Mutations in a nanobody designed against a Hyphomicrobiales RNA-binding protein

Target, an RNA-binding protein from Hyphomicrobiales (possibly a single domain): MGRRGSSREPDAGDSGGLDTLRLDKWIWFARFQRAREACAELVRKGHVRVNGRRVTQPGSVVRIGDVLTLALPGETRVVEVISLAERREGSEAAAMLYRILESSSRQGRKND

Starting nanobody, numbered sequentially along the chain: QVQLVESGGGSVQPGGSLRLSCVVSGYTFSIIAYGWFRQVPGKGLEWVSGISRSSGKTYYADSVKGRFTISQDNAKNTVYLQMNSLKPEDTAMYYCAAITRLGGGELVQEYWGKGTQVTVSS

The two are predicted to dock like this:
């Protein structure tokens, strides 16, 4: 799966559509980081993959159905995008934006 | 630790109705939301509906909006999915999920039931 950056360019003026959203905004709305700048930095440092491909541009687009791999402090999460929000809301609303496909937490237990 | 058990699936003709139930047990006070998902053989999981545990706000995929209703009875730790005007394309294994807050941070964990089959056919 090649690099998909061509599907969008950083077109901030395309805010009227709900079929795409900037990657850093989506990560922020889903509450994977507290600050929007931390979300952008997570992307810039190559800690985010979209559909298996590392993405380093925070303005890359995200769509419903995309699979994100997030290398977070202390764990890695693989999530599927369920919804694109128009704003950052509380934790219950943020939980509706994705489902977890895999999590490799640092729990000290293996298999069970 | 949270366990979920779905029931209420079955076979029905197009235009019919079914009501799915999901009984939840374990540490239910940590649950912040519930969801229903479905899977057609050979395809990935599709999100169907969600409900916020505290506010009761409901969310629906466009494909089911107006036909399906999610609800909860927190006294019984039970989540429901009322499915009306069923179509053949609603045929799938339906799963209930509970979303819990993990520790003190913003991360969540999901717990899943084993699913209940819904078949809509002539």

All structures and outcomes here are computational predictions, not experimental measurements.

Trial 1. Glu106→Asp alters a CDR3 residue that lies against target Arg31 and forms a salt bridge with it. The mutation is predicted to improve binding, and the variant becomes the parent. Asp106 keeps both interactions, so the contacts do not explain the gain, although a shorter side chain may hold the charge in place more easily.

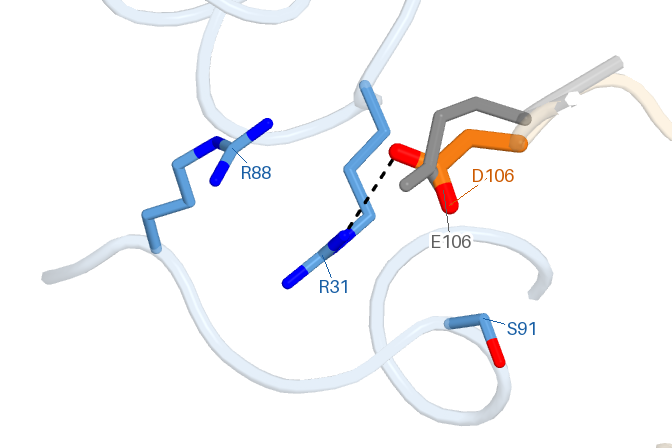
Glu106→Asp beside Arg31, Arg88 and Ser91, with the old side chain in gray, the new one in orange and target residues in blue. Here and below, any dashes link polar atoms that lie close in one sampled model; the text goes by what most predictions agree on, which may be fewer bonds.

Trial 2. Ala33→Val/Ile51→Leu changes a CDR1 and a CDR2 residue that each graze target Met96. With these mutations, the complex is expected to form less readily, and the parent stays. No reliable binding pose emerges. Branching at position 33 may crowd the target helix, but the two effects cannot be separated.

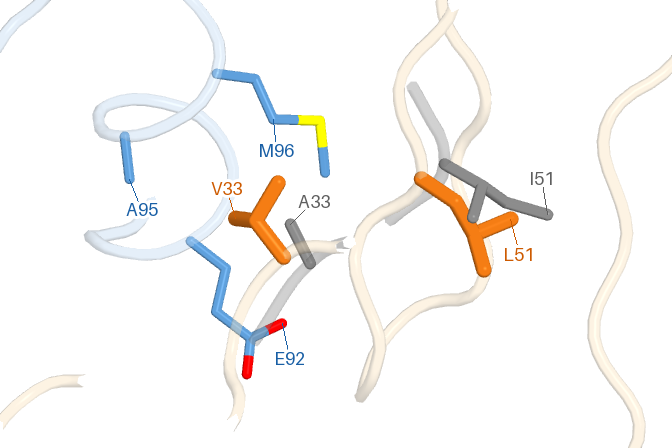
Ala33→Val/Ile51→Leu with target Glu92, Ala95 and Met96.

Trial 3. Ser30→Asn/Gln109→Glu replaces two residues, in CDR1 and CDR3, that have no consistent contact with the target. Once the binder acquires both, the modelled complex is more stable, and the pair is carried forward. Asn30 still makes no lasting contact, and Glu109 only brushes target Ile100. Added negative charge may suit this arginine-rich target, but neither mutation can be credited alone.

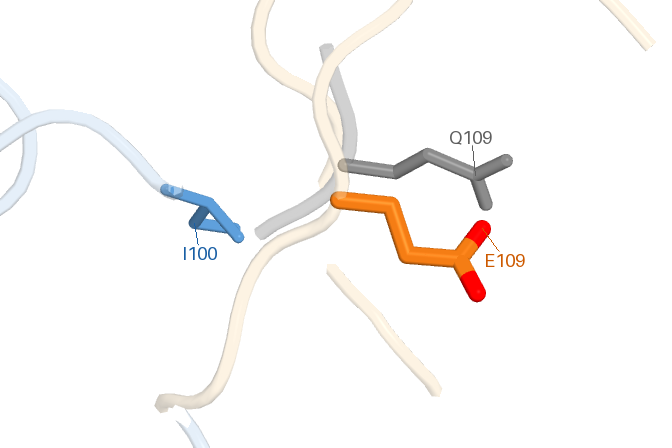
Gln109→Glu with target Ile100.

Trial 4. Thr58→Ala trims a CDR2 residue that does not steadily touch the target. For this variant, predicted affinity holds about steady, and the parent is retained. The pose shifts, but Ala58 also forms no regular contact, suggesting that this side chain contributes little.

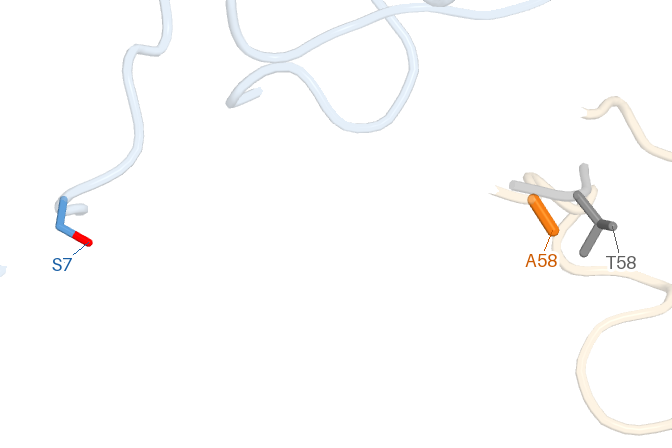
Thr58→Ala with target Ser7.

Trial 5. Glu110→Gln neutralizes a CDR3 residue that rests on target Arg99 and Ile100 and hydrogen-bonds to the Ile100 backbone. The variant is predicted to bind far better and becomes the parent. Gln110 hydrogen-bonds to the backbone of target Ala95, Tyr98 and Ile100 and packs against the latter two. Its amide can donate hydrogen bonds to backbone carbonyls, which a carboxylate cannot, and this probably underlies the gain. The pose also shifts: binder Ala33, Phe37 and Leu45 gain contacts with target Glu92, Met96 and Ile82, respectively, while Phe37, Trp47 and Ser54 lose theirs with Arg99, Ile82 and Glu92.

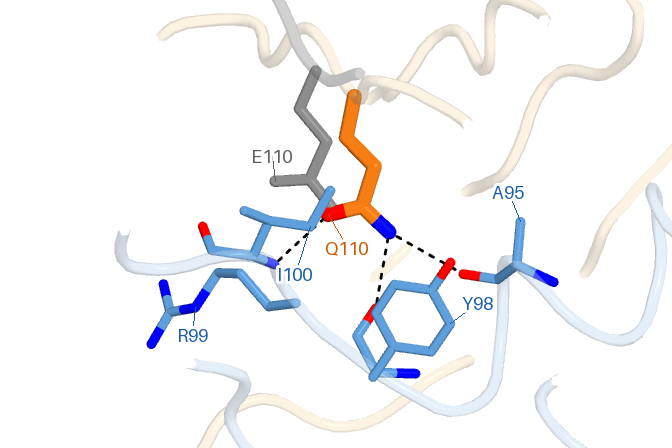
Glu110→Gln with target Ala95, Tyr98, Arg99 and Ile100.

Trial 6. Ala33→Asn enlarges a CDR1 residue that now sits against target Glu92. The mutation weakens predicted binding and is not kept. Asn33 adds a hydrogen bond to the Glu92 backbone, and binder Ile99 reaches target Met96. However, binder Ile32 and Ser52 stop packing on Glu92, and the salt bridge from Asp106 to target Arg31 is lost. The extra bulk appears to unsettle neighboring contacts.

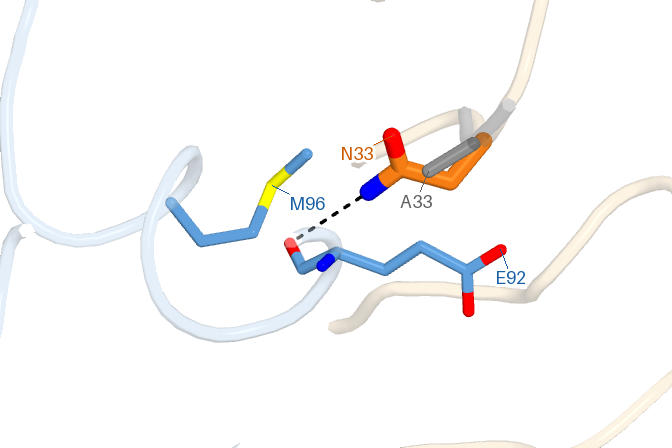
Ala33→Asn with target Glu92 and Met96.

Trial 7. Val108→Tyr alters a CDR3 residue joined to target Arg77 by a backbone hydrogen bond. If the binder undergoes this mutation, the complex is predicted to form less readily, so the parent stays. Tyr108 keeps that bond and adds one to target Ser91, but Asp106 loses its salt bridge to target Arg31. Accommodating the ring may strain the loop more than the new bond repays.

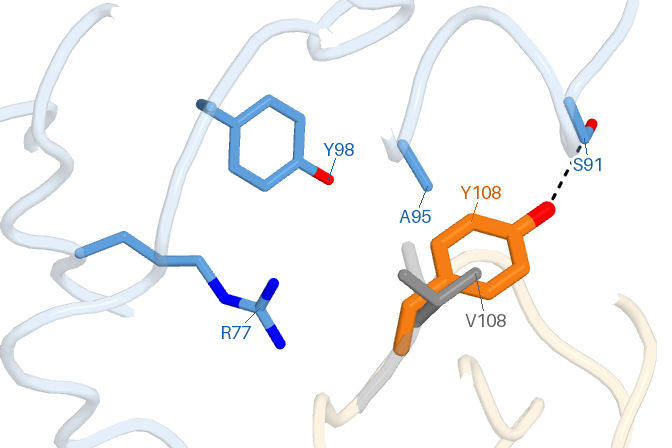
Val108→Tyr with target Arg77, Ser91, Ala95 and Tyr98.

Trial 8. Gln110→Arg replaces the CDR3 amide that bonds to the backbone of target Ala95, Tyr98 and Ile100. With arginine here, the computed complex is far less stable, and the mutation is dropped. The binder finds no dependable pose. Arginine can also donate hydrogen bonds, but it is probably too long for the site and brings positive charge near target Arg99.

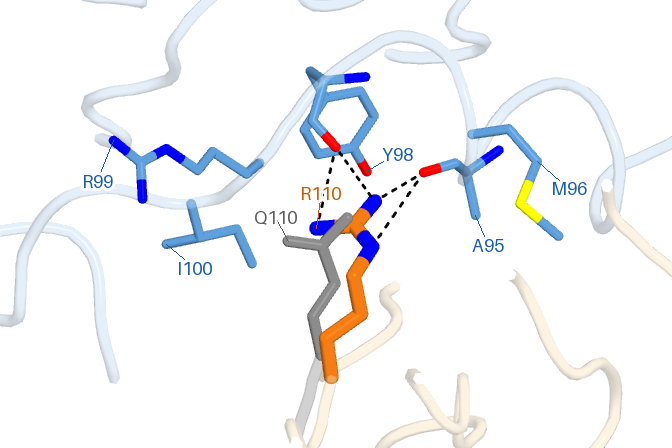
Gln110→Arg with target Ala95, Met96, Tyr98, Arg99 and Ile100.

Trial 9. Gly35→Ala adds a methyl group to a CDR1 residue in marginal contact with target Met96. Predicted affinity is essentially unchanged, and the parent remains. Binder Ala35 and Tyr59 now pack on Met96, while Phe37 leaves it and Asp106 loses its bridge to target Arg31. The gains and losses seem to balance, so losing that bridge need not be costly.

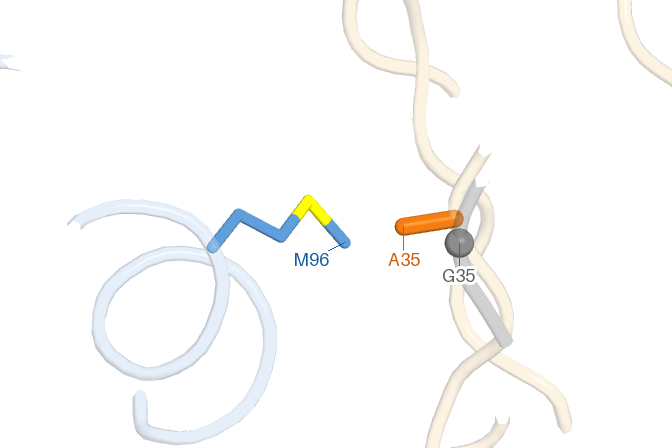
Gly35→Ala with target Met96.

Trial 10. Gly35→Asn/Val108→Asp changes the glycine bordering target Met96 and the valine bonded through backbone to target Arg77. The variant is expected to bind much worse and is discarded. No convincing pose is found. Both mutations put polar groups near nonpolar parts of the target, but this trial cannot apportion the loss.

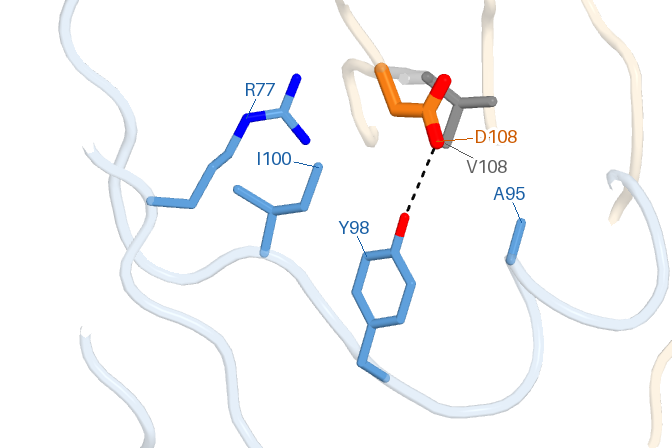
Val108→Asp with target Arg77, Ala95, Tyr98 and Ile100.

Trial 11. Ile32→Pro/Leu107→Val alters a CDR1 residue lying on target Glu92 and a CDR3 residue lying on target Phe32 and Leu72. The pair greatly weakens predicted binding and is rejected. Pro32 still meets Glu92, but Val107 leaves the hydrophobic patch and merely skims target Arg77. In the shifted pose, binder Arg101 gains a hydrogen bond to target Ser91, while Ser52 loses its packing on Glu92 and Asp106 its bridge to Arg31. Valine is plausibly too short, though proline may also distort CDR1.

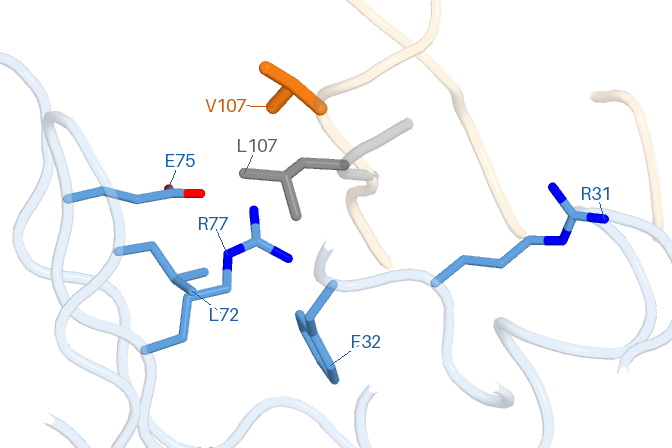
Leu107→Val with target Arg31, Phe32, Leu72, Glu75 and Arg77.

Trial 12. Gly35→Asp/Asp106→Glu changes the glycine beside target Met96 and the aspartate that, in this parent, forms salt bridges with target Arg31 and Arg88. With both mutations, the complex is expected to form far less readily, and the parent stays. The binder docks differently: Asp35 pairs with target Arg99 but approaches the like charge of Glu80, and Glu106 makes a backbone hydrogen bond with target Thr69. Since the starting design binds the original site with Glu106 in the model, a charge next to Met96 is the likelier cause.

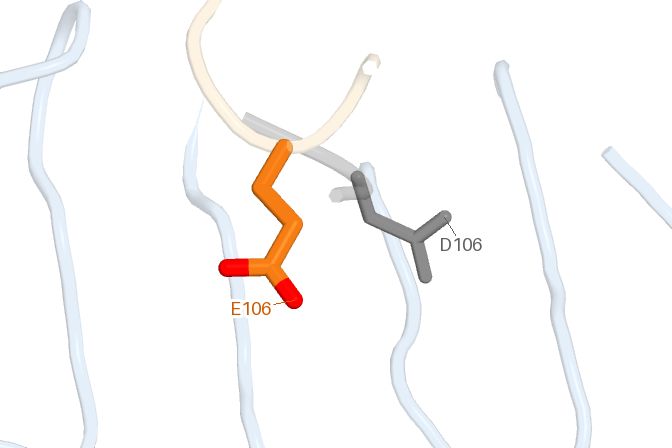
Asp106→Glu, with the old binder superposed on the new pose and no target residue near enough to draw.

Trial 13. Gly35→Asn, now alone, replaces the glycine at the edge of target Met96. The resulting complex is predicted to be much less stable, and the mutation is not adopted. Asn35 hardly touches Met96, and the neighboring contacts of binder Ala33, Phe37, Leu45, Trp47 and Ser54 largely revert to their arrangement before trial 5. Given that alanine is tolerated, the position seems to exclude larger, polar side chains. This mutation could by itself account for the loss in trial 10.

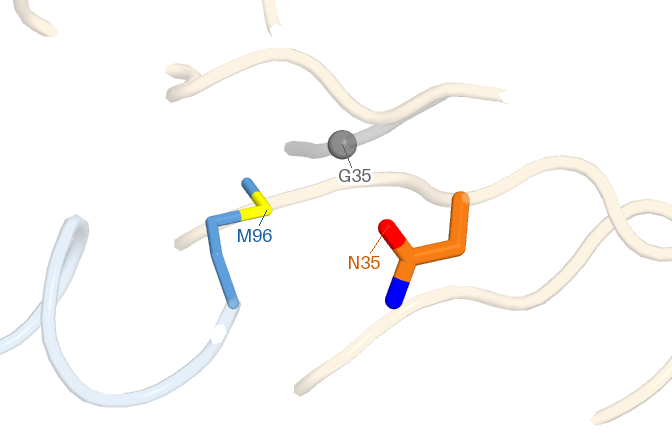
Gly35→Asn with target Met96.

Trial 14. Ile32→Leu/Tyr59→Thr changes a CDR1 residue against target Glu92 and a CDR2 residue against target Ala93. For this variant, computed affinity stays about level, and the parent is retained. Leu32 preserves the Glu92 contact, whereas Thr59 has no steady partner and binder Ser52 stops packing on Glu92. The lost contacts appear dispensable, unless leucine compensates for them.

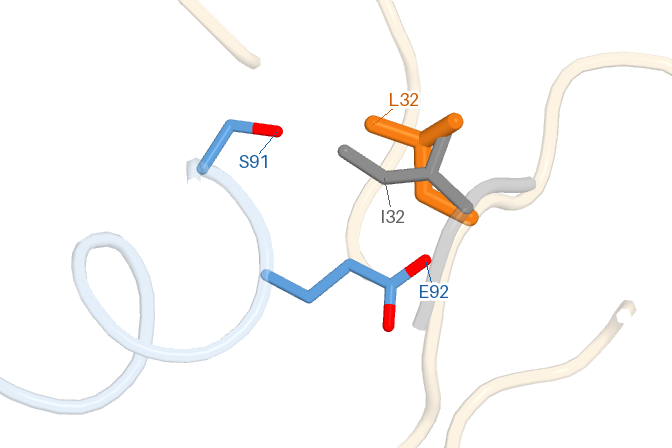
Ile32→Leu with target Ser91 and Glu92.

Trial 15. Arg101→Ser/Glu109→Trp replaces two CDR3 residues that lightly touch target Ser91 and Ile100, respectively. The variant is predicted to bind far worse and is dropped. Ser101 makes no regular contact, while Trp109 packs on target Ile82, Met96 and Arg99 and hydrogen-bonds to the Ala95 and Tyr98 backbone. The pose shifts, and binder Trp47 and Tyr59 gain contacts as Ala33, Phe37 and Leu45 lose theirs with Glu92, Met96 and Ile82. Tryptophan may be competing for surface already served by Gln110 and the framework.

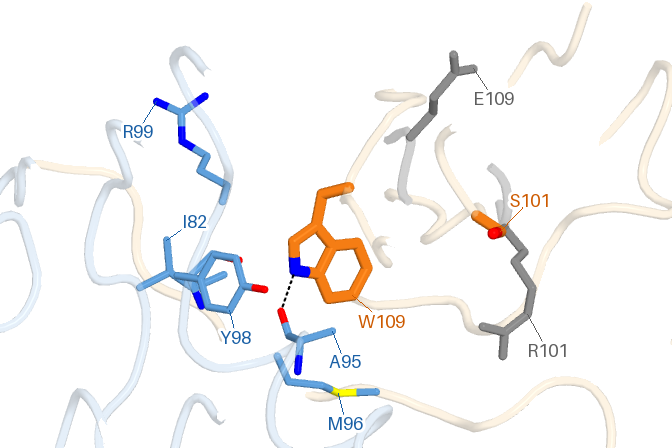
Arg101→Ser/Glu109→Trp with target Ile82, Ala95, Met96, Tyr98 and Arg99, the old binder superposed on the new pose.

Trial 16. Arg101→Ser alone shortens the CDR3 residue that grazes target Ser91. The mutation has no appreciable effect on predicted binding, and the parent stays. Ser101 has no stable contact, so the arginine seems to add little. This points to Glu109→Trp as the main cause of the loss in trial 15.

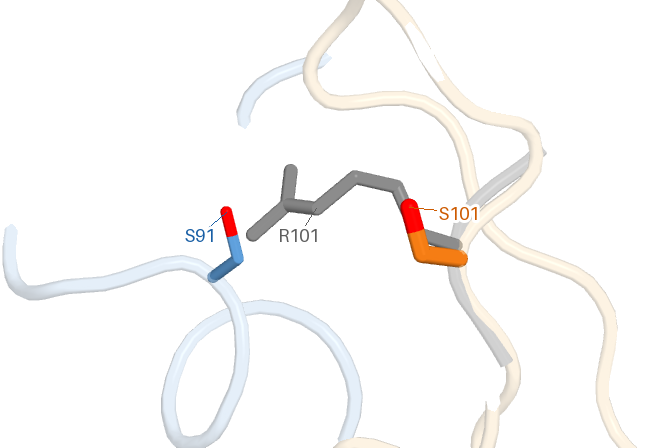
Arg101→Ser with target Ser91.

The best design is the trial 5 variant, Ser30→Asn/Glu106→Asp/Gln109→Glu/Glu110→Gln, which has a confidently modelled interface and is predicted to bind far better than the starting nanobody.

Final sequence: QVQLVESGGGSVQPGGSLRLSCVVSGYTFNIIAYGWFRQVPGKGLEWVSGISRSSGKTYYADSVKGRFTISQDNAKNTVYLQMNSLKPEDTAMYYCAAITRLGGGDLVEQYWGKGTQVTVSS

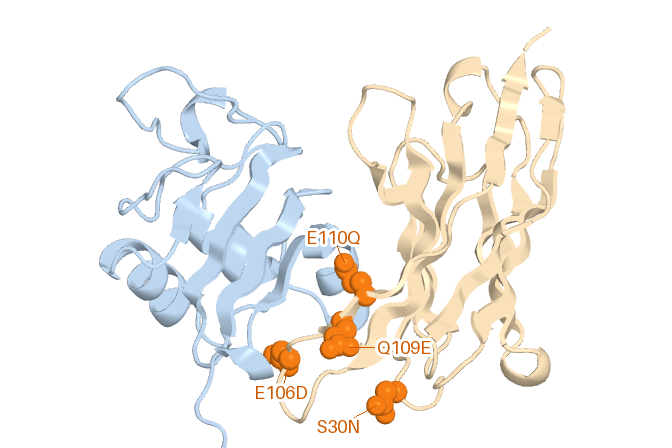
The final complex, with the target in pale blue, the binder in pale orange and side chains that differ from the start as orange spheres.

The predictions favor a binder anchored by CDR3. The clearest preference is for a neutral amide at position 110, where glutamine bonds to the backbone of target Ala95, Tyr98 and Ile100 and outperforms both glutamate and arginine. Aspartate suits position 106, facing target Arg31 and Arg88. Leucine at 107 covers target Phe32 and Leu72, and a compact valine at 108 maintains the backbone bond to target Arg77.

Elsewhere, the hydrophobic framework residues Phe37, Leu45, Trp47 and Trp112 cover target Ile82, Met96 and Arg99, while binder Ile32, Ala33 and Ser52 meet target Glu92. Small side chains are favored along this target helix: alanine at binder position 33, and glycine or alanine at 35. Binder positions 58, 59 and 101 appear more permissive. The predictions argue against larger polar residues at 33 and 35 and against bulky aromatics at 108 and probably 109, even where these add contacts of their own.